Designing a nanobody against a ribosomal subunit interface protein

The starting design is a 120-residue nanobody that sits across two helical stretches of its target, a ribosomal subunit interface protein from unclassified Candidatus Peregrinibacteria.

Target sequence, possibly a single domain: MLVHTHVTNLTAPEKEQFESYLEKKLDRIRVFIEAHYPDKDTVKMDVHIQKHNKHTAFEFEYVLHLPRVHQPLVTSETKHTITEPMDSATEKMEGRLRRHFKKLTRE

Starting nanobody: QVQLQESGGGLVQPGGSLRLSCAASGSISIFDEMGWYRQDPGKGRELVALINDGGNAAYAGSVKGRFTISRDNAKNTVYLEMSSLKPEDTAVYYCNAAEVTEFGGEEKFWGQGTQVTVSS

This is the structural model for those sequences.
Amino acid sequence: MLVHTHVTNLTAPEKEQFESYLEKKLDRIRVFIEAHYPDKDTVKMDVHIQKHNKHTAFEFEYVLHLPRVHQPLVTSETKHTITEPMDSATEKMEGRLRRHFKKLTRE
Amino acid sequence: QVQLQESGGGLVQPGGSLRLSCAASGSISIFDEMGWYRQDPGKGRELVALINDGGNAAYAGSVKGRFTISRDNAKNTVYLEMSSLKPEDTAVYYCNAAEVTEFGGEEKFWGQGTQVTVSS
Repeated sequence: MLVHTHVTNLTAPEKEQFESYLEKKLDRIRVFIEAHYPDKDTVKMDVHIQKHNKHTAFEFEYVLHLPRVHQPLVTSETKHTITEPMDSATEKMEGRLRRHFKKLTRE
Repeated sequence: QVQLQESGGGLVQPGGSLRLSCAASGSISIFDEMGWYRQDPGKGRELVALINDGGNAAYAGSVKGRFTISRDNAKNTVYLEMSSLKPEDTAVYYCNAAEVTEFGGEEKFWGQGTQVTVSS
């Protein structure tokens, strides 16, 4: 899995927390894709995190490009901590992937 | 109504091996996914391994090459063969099963856990 990370408006401590936590979440998504996706071609993930200073909110987004899939799978969450939107967006992505792979096995 | 029951945990020395089993009852359908997670006290559950309904498996980086997941769809049972065990593998191991519902959501089921302790 190739990963590109886009960080906007995080302090250095916030960026370190984000990157450390992201590694765990990406490993979880990689395992999920490998278990369900029979095609071993390279998967691409764009990850976006942006801090909104007004009311201190963190917007997190996955953009996942599967081989031979035209539209990327996108999940995003906005919460008041760094890790909460990452947890929520990861859960949403797992659900999207599980549904996507079920459709493939029906064909 | 679906119940998952783990077994096979115990105390083992470093470098040892264990085989965990998890049987599902209360459902005759094949789950889209079964897997193993583990948890240290005071921490969240860590994904260990997953296997889909066709037998395709994947592993967390920390256990790849040492652990093998397999399933028997006829018995609704998933196994985890653990070898070259390290003290860092000490945890409660939880069985998980997941199924995509007809409305596009998902259902997840958890076992109660089995303790694995790796200590000299």

Residues are numbered sequentially along each chain, not by an antibody scheme. The binder's framework L47 and CDR2 cover the target's R28 to H36, while CDR3 lies along a basic stretch containing the target's R98, R99 and K102. From CDR1, E33 reaches both regions. Every structure and binding effect described here is a computed prediction, not a measurement.

Each design is compared with the parent, the best design so far. Substitutions always refer to the binder.

1. What does N52L do in CDR2? Predicted affinity falls. The binder's N52 hydrogen-bonds to the backbone of target A35 and rests against H36. Leucine touches both but cannot make that bond. Binder E33 and Y59 also lose hydrogen bonds, to target H36 and R30, although binder K64 gains a salt bridge with E34. The asparagine probably helps position its neighbors, and it stays.

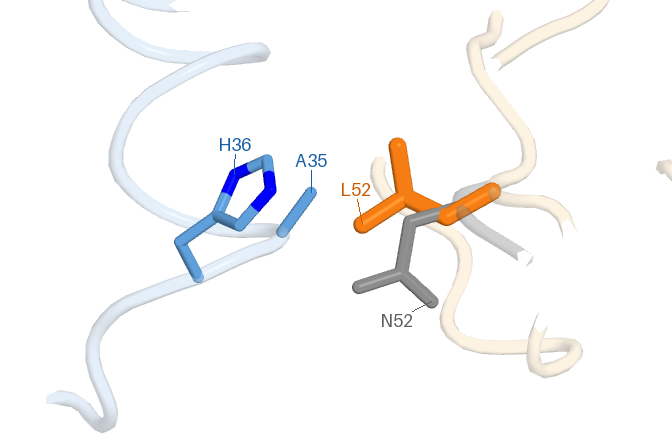
N52L beside target A35 and H36, with the old side chain in gray, the new one in orange and target residues in blue. Here and below, any dashes link polar atoms that lie close in one sampled model; the text follows the consensus of the predictions, so the two can differ.

2. How does D32I/G105S fare? Predicted affinity rises, and this design becomes the parent. In CDR1, the binder trades D32's salt bridge with target K102 for isoleucine contacts with R98 and K102, whose long carbon stems can accommodate a nonpolar neighbor. In CDR3, G105 only grazes target R99, and serine makes no lasting contact. Binder E33 also settles against R98, and the backbone of binder R45 bonds to R28. The isoleucine is a plausible cause, but the pair is not separated.

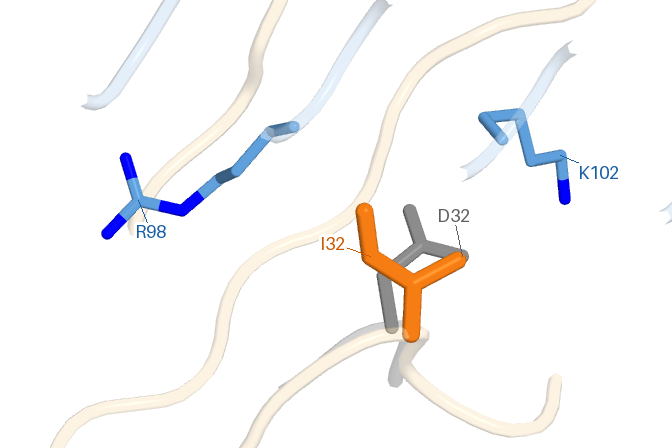
D32I with target R98 and K102.

3. What about Y59M/K108A? Predicted affinity is essentially unchanged, and the parent stays. In CDR2, binder Y59 brushes target V31, while M59 makes a backbone hydrogen bond to R30. In CDR3, alanine gives up K108's salt bridge with target E91 but also removes a positive charge near target R98. These effects may cancel.

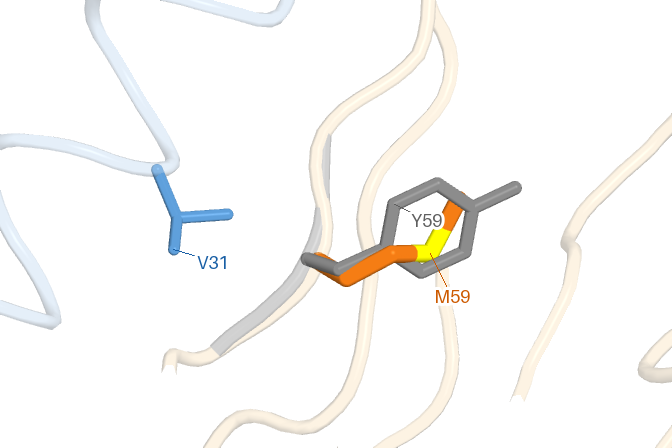
Y59M with target V31.

4. What happens with E99W/K108F, both in CDR3? Predicted affinity drops sharply. Binder E99 loses its salt bridge with target K102, and tryptophan finds no steady partner. F108 lies against target R98 instead of pairing with E91, and binder A98 loses touch with R98. Since the previous design tolerates losing K108, the missing acid or the added bulk is the likelier problem.

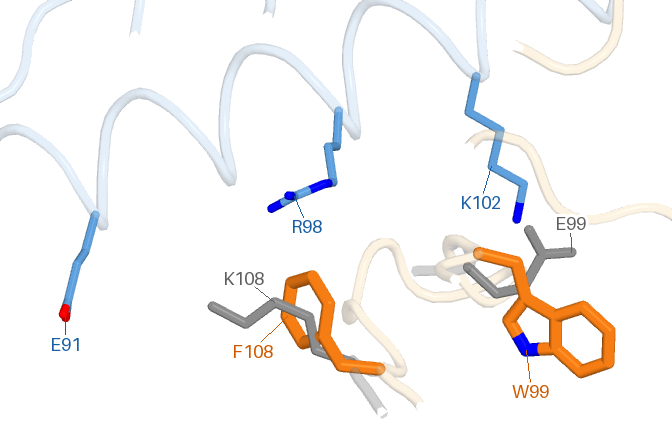
K108F and E99W with target E91, R98 and K102.

5. How does CDR3 respond to A98E/G104W? The pair is strongly disfavored by the calculation, which finds no reliable binding pose. In the parent, binder A98 sits against target R98, and G104 skims R99. A glutamate near arginine looks attractive, but both replacements need more room, and losing glycine restricts the loop. Either could be responsible.

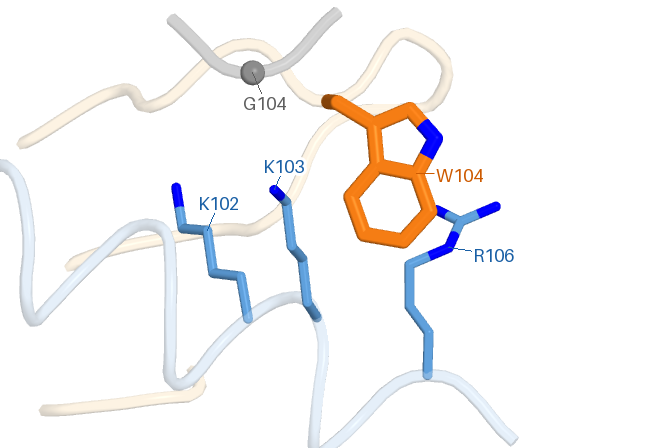
G104W with target K102, K103 and R106.

6. Where does L50D/T101S lead? Predicted affinity decreases steeply, and the nanobody's placement becomes uncertain. The parent's CDR2 L50 covers target V31, F32 and A35, whereas T101 in CDR3 hardly reaches target R106. Burying a charge against that nonpolar patch is the more likely cost, though the serine is not tested alone.

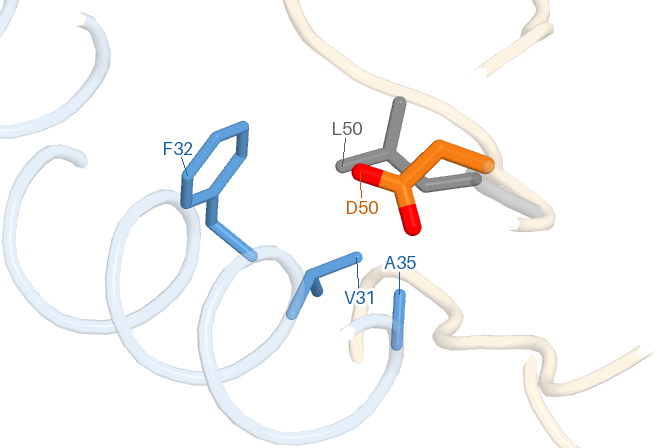
L50D laid onto the parent's pose, with target V31, F32 and A35.

7. What is the effect of A98R/G104R? It is computed to be highly unfavorable. The new CDR3 arginines do reach the target, with position 98 against target R98 and position 104 against target R99. But this brings positive charge to an already positive surface, and the backbone bond from binder R45 to target R28 disappears. Repulsion and crowding probably outweigh the added contact.

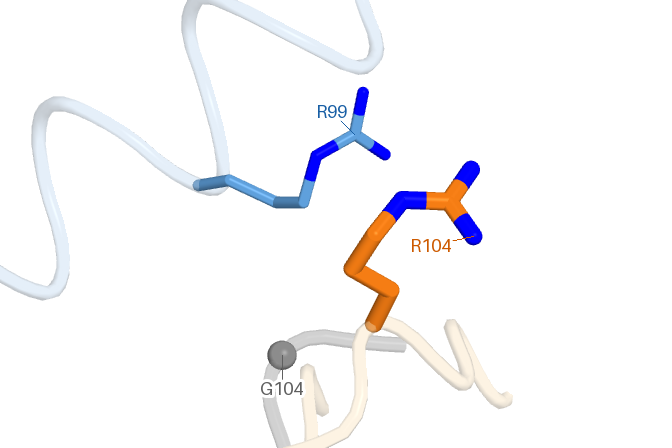
G104R with target R99.

8. What does N96G/A98Y do in CDR3? It is predicted to diminish binding. Tyrosine keeps the alanine's contact with target R98, glycine loses the asparagine's faint one, and binder E106 no longer nestles against that arginine. The ring may displace its neighbor, or the glycine may loosen the loop.

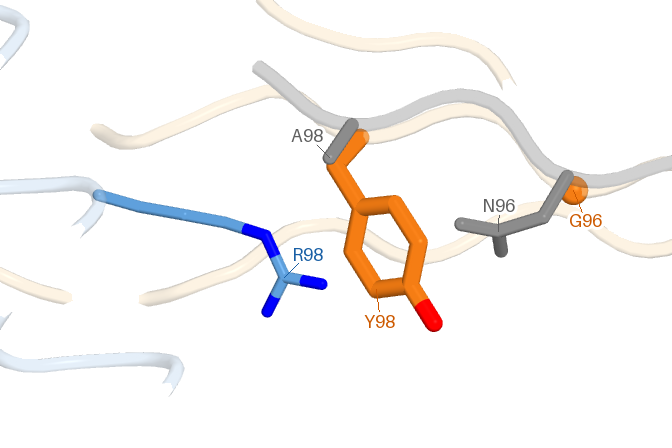
A98Y and N96G with target R98.

9. How does E33W/V100L compare with the parent? Predicted affinity falls a long way, with no trustworthy pose. Binder E33 contacts target F32, hydrogen-bonds to H36 and forms a salt bridge with R98. Tryptophan is much larger and lacks the charge. Leucine also reshapes CDR3 position 100, where valine fits against target R98, R99 and K102, so the cause is ambiguous.

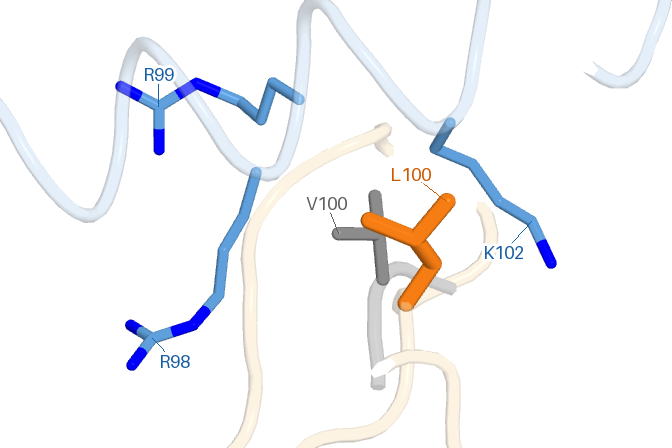
V100L laid onto the parent's pose, with target R98, R99 and K102.

10. And E33T/K108Y? The calculation heavily disfavors it and cannot settle on a pose. Threonine is short and neutral, so it cannot reproduce binder E33's salt bridge with target R98. Tyrosine likewise cannot replace K108's with target E91. Position 108 tolerates alanine in design 3, which points toward the loss of E33, though an aromatic at 108 may carry its own cost.

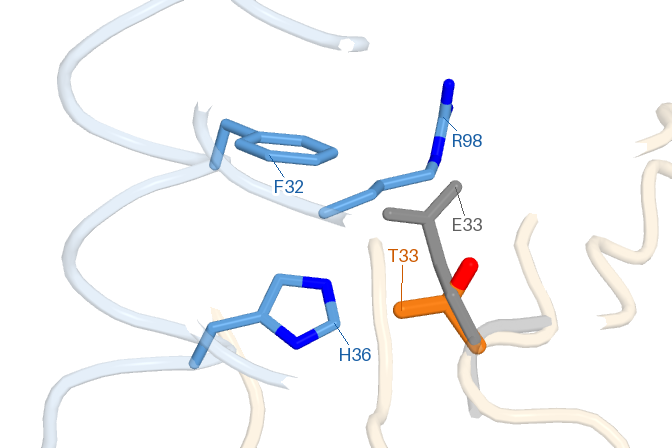
E33T laid onto the parent's pose, with target F32, H36 and R98.

11. What does N56L change in CDR2? Predicted affinity holds about level, and the parent is kept. Binder N56 hydrogen-bonds to the backbone of target E34 and A35, while leucine leans on A35, H36 and P38. Nonpolar contact appears to repay the lost bonds here, unlike the same swap at position 52.

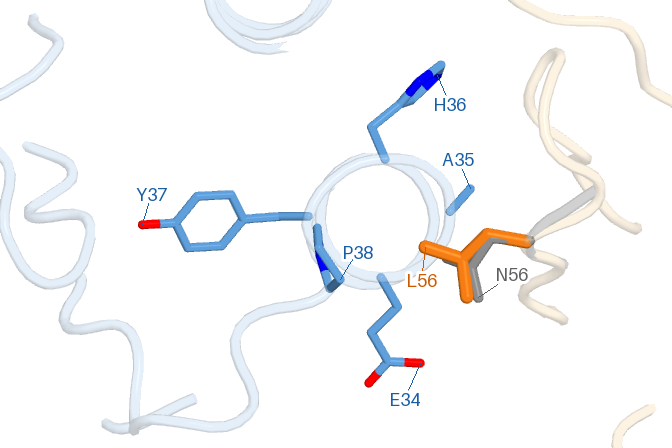
N56L with target E34, A35, H36, Y37 and P38.

12. What comes of E33T/V100R? Predicted affinity plunges, and the binding arrangement is left in doubt. The binder again loses the acid that pairs with target R98, and now puts arginine where V100 meets R98, R99 and K102. Both substitutions make the binder more positive opposite a basic helix, a plausible reason for the result.

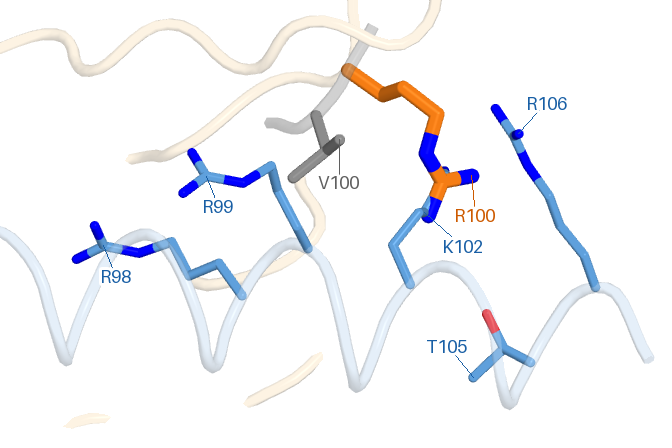
V100R laid onto the parent's pose, with target R98, R99, K102, T105 and R106.

13. How does N56G/K108E turn out? It is computed to be very unfavorable, with no dependable pose. Glycine removes the binder side chain that bonds to the backbone of target E34 and A35, offering none of leucine's bulk in return. Glutamate at 108 could suit target R98 but would repel E91. Both positions tolerate other substitutions, so the replacements chosen seem to matter.

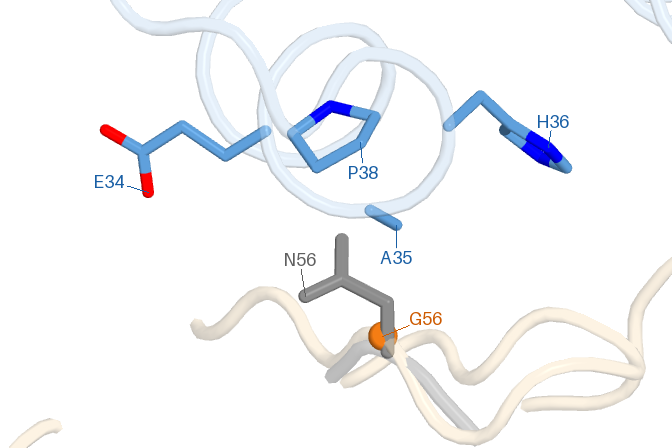
N56G laid onto the parent's pose, with target E34, A35, H36 and P38.

14. What does A98R/E106D do in CDR3? Predicted affinity decreases greatly, and the complex cannot be modelled with confidence. In the parent, binder A98 and E106 both touch target R98, with E106 forming a salt bridge. Arginine would bring a like charge, while the shorter aspartate might not reach. Every enlargement of A98 tried has been disfavored, though always alongside another substitution.

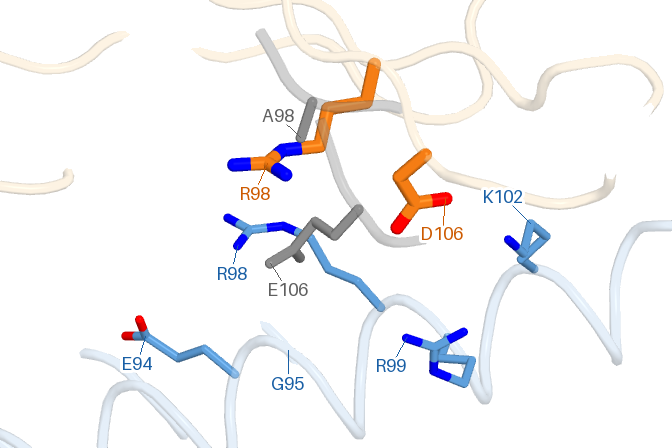
E106D and A98R with target E94, G95, R98, R99 and K102.

15. What about E33Y/L50I? The pair is predicted to diminish binding severely, and no clear pose emerges. Tyrosine removes the binder's charge between target H36 and R98. Isoleucine stays nonpolar but branches closer to the backbone, which could alter the fit against target V31, F32 and A35. The lost acid is the more obvious suspect.

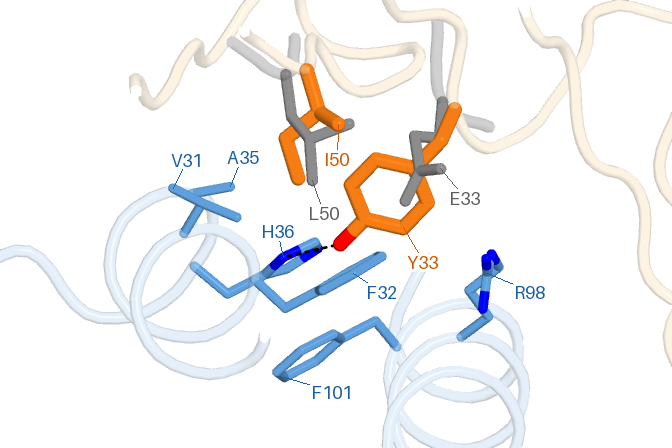
E33Y and L50I with target V31, F32, A35, H36, R98 and F101.

16. How is L50Y/V100I received? Predicted affinity falls steeply, again without a credible pose. Both substitutions enlarge binder side chains already in contact, L50 with target V31, F32 and A35, and V100 with the basic helix. There may be little spare room at one or both sites.

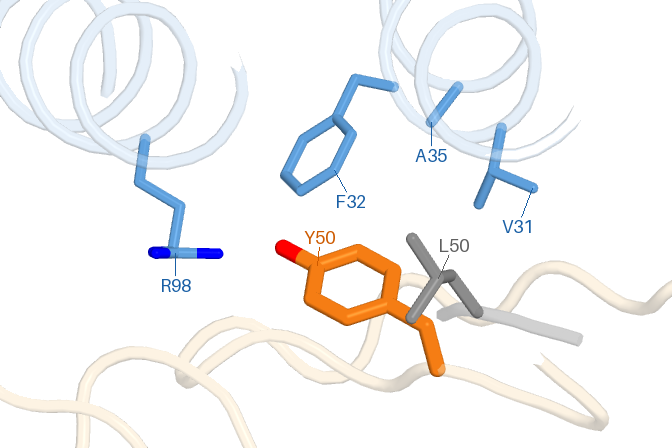
L50Y with target V31, F32, A35 and R98.

17. What does E33D do in CDR1? Predicted affinity increases, making this the new parent. Aspartate keeps the hydrogen bond to target H36 and the salt bridge with R98, but no longer presses against F32 or R98. Binder I32 gains contact with target F101, while L50 leaves V31 and R45 loses its bond to R28. The shorter acid may let CDR1 seat better while preserving the charge that tryptophan, threonine and tyrosine lack.

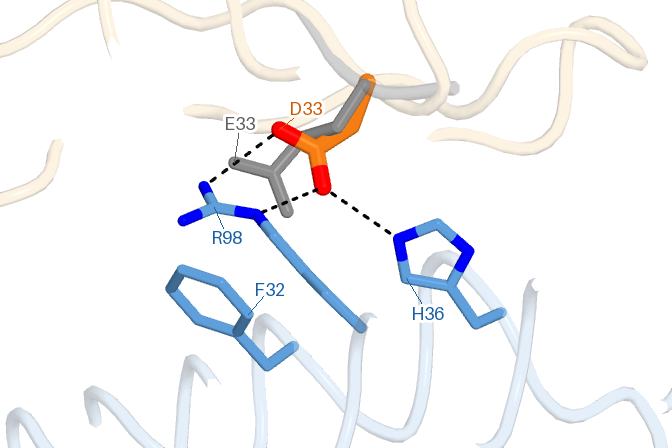
E33D with target F32, H36 and R98.

18. What follows from D53I/A58G in CDR2? It is predicted to boost binding, and both substitutions are kept. Binder D53 has no stable target contact, whereas isoleucine meets the ring of target F101. Glycine lightens position 58's contact with target V31, E34 and A35, and binder K64 gains a salt bridge with E34. New nonpolar contact, a closer approach or both could explain the gain.

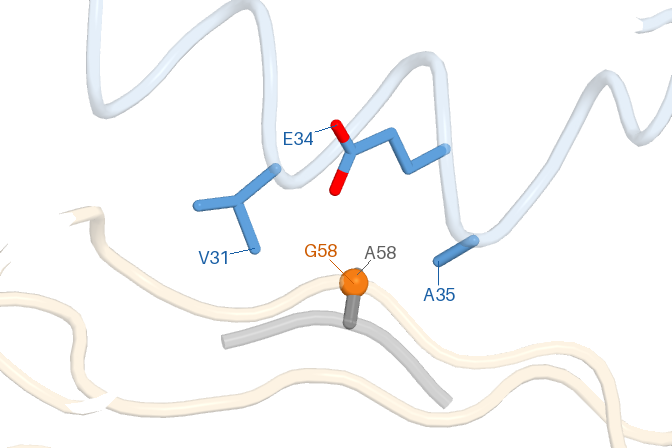
A58G with target V31, E34 and A35.

The best design overall is this last one, carrying D32I/E33D/D53I/A58G/G105S. Its predicted affinity is far above the start's, and its interface is modelled with confidence.

Final nanobody: QVQLQESGGGLVQPGGSLRLSCAASGSISIFIDMGWYRQDPGKGRELVALINIGGNAGYAGSVKGRFTISRDNAKNTVYLEMSSLKPEDTAVYYCNAAEVTEFGSEEKFWGQGTQVTVSS

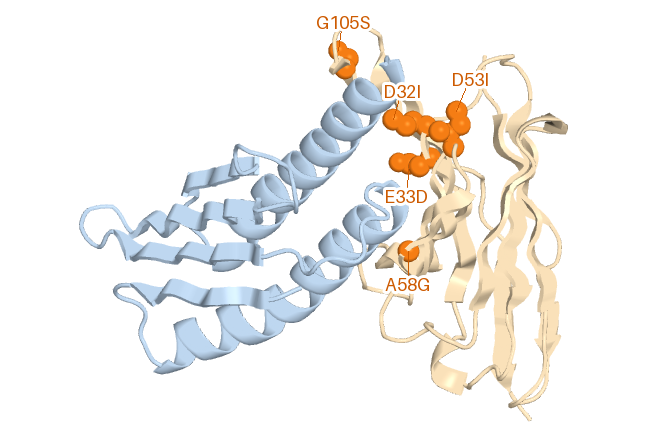
The final complex, with the target in pale blue, the binder in pale orange and side chains that differ from the start as orange spheres.

So what does this target want? The predictions favor acids facing its basic helix: binder D33 and E106 for target R98, and binder E99 for K102. The clearest evidence is at position 33, where aspartate outperforms glutamate and still bonds to target H36.

They also favor medium-sized nonpolar side chains. Binder L47 and L50 cover the patch around target V31, F32 and A35, V100 lies along R98 and K102, and I32 and I53 meet F101, although each isoleucine arrives with a second substitution. Binder N52 is preferred over leucine, probably for its bond to the backbone of target A35. Positions 56, 59 and 108 allow some variation.

The calculations argue against adding arginines opposite the basic helix, placing a charge at binder position 50, removing the acid at 33 or 99, and enlarging A98, V100 or G104. These warnings come from paired substitutions, so they are firmer as a pattern than for any single residue.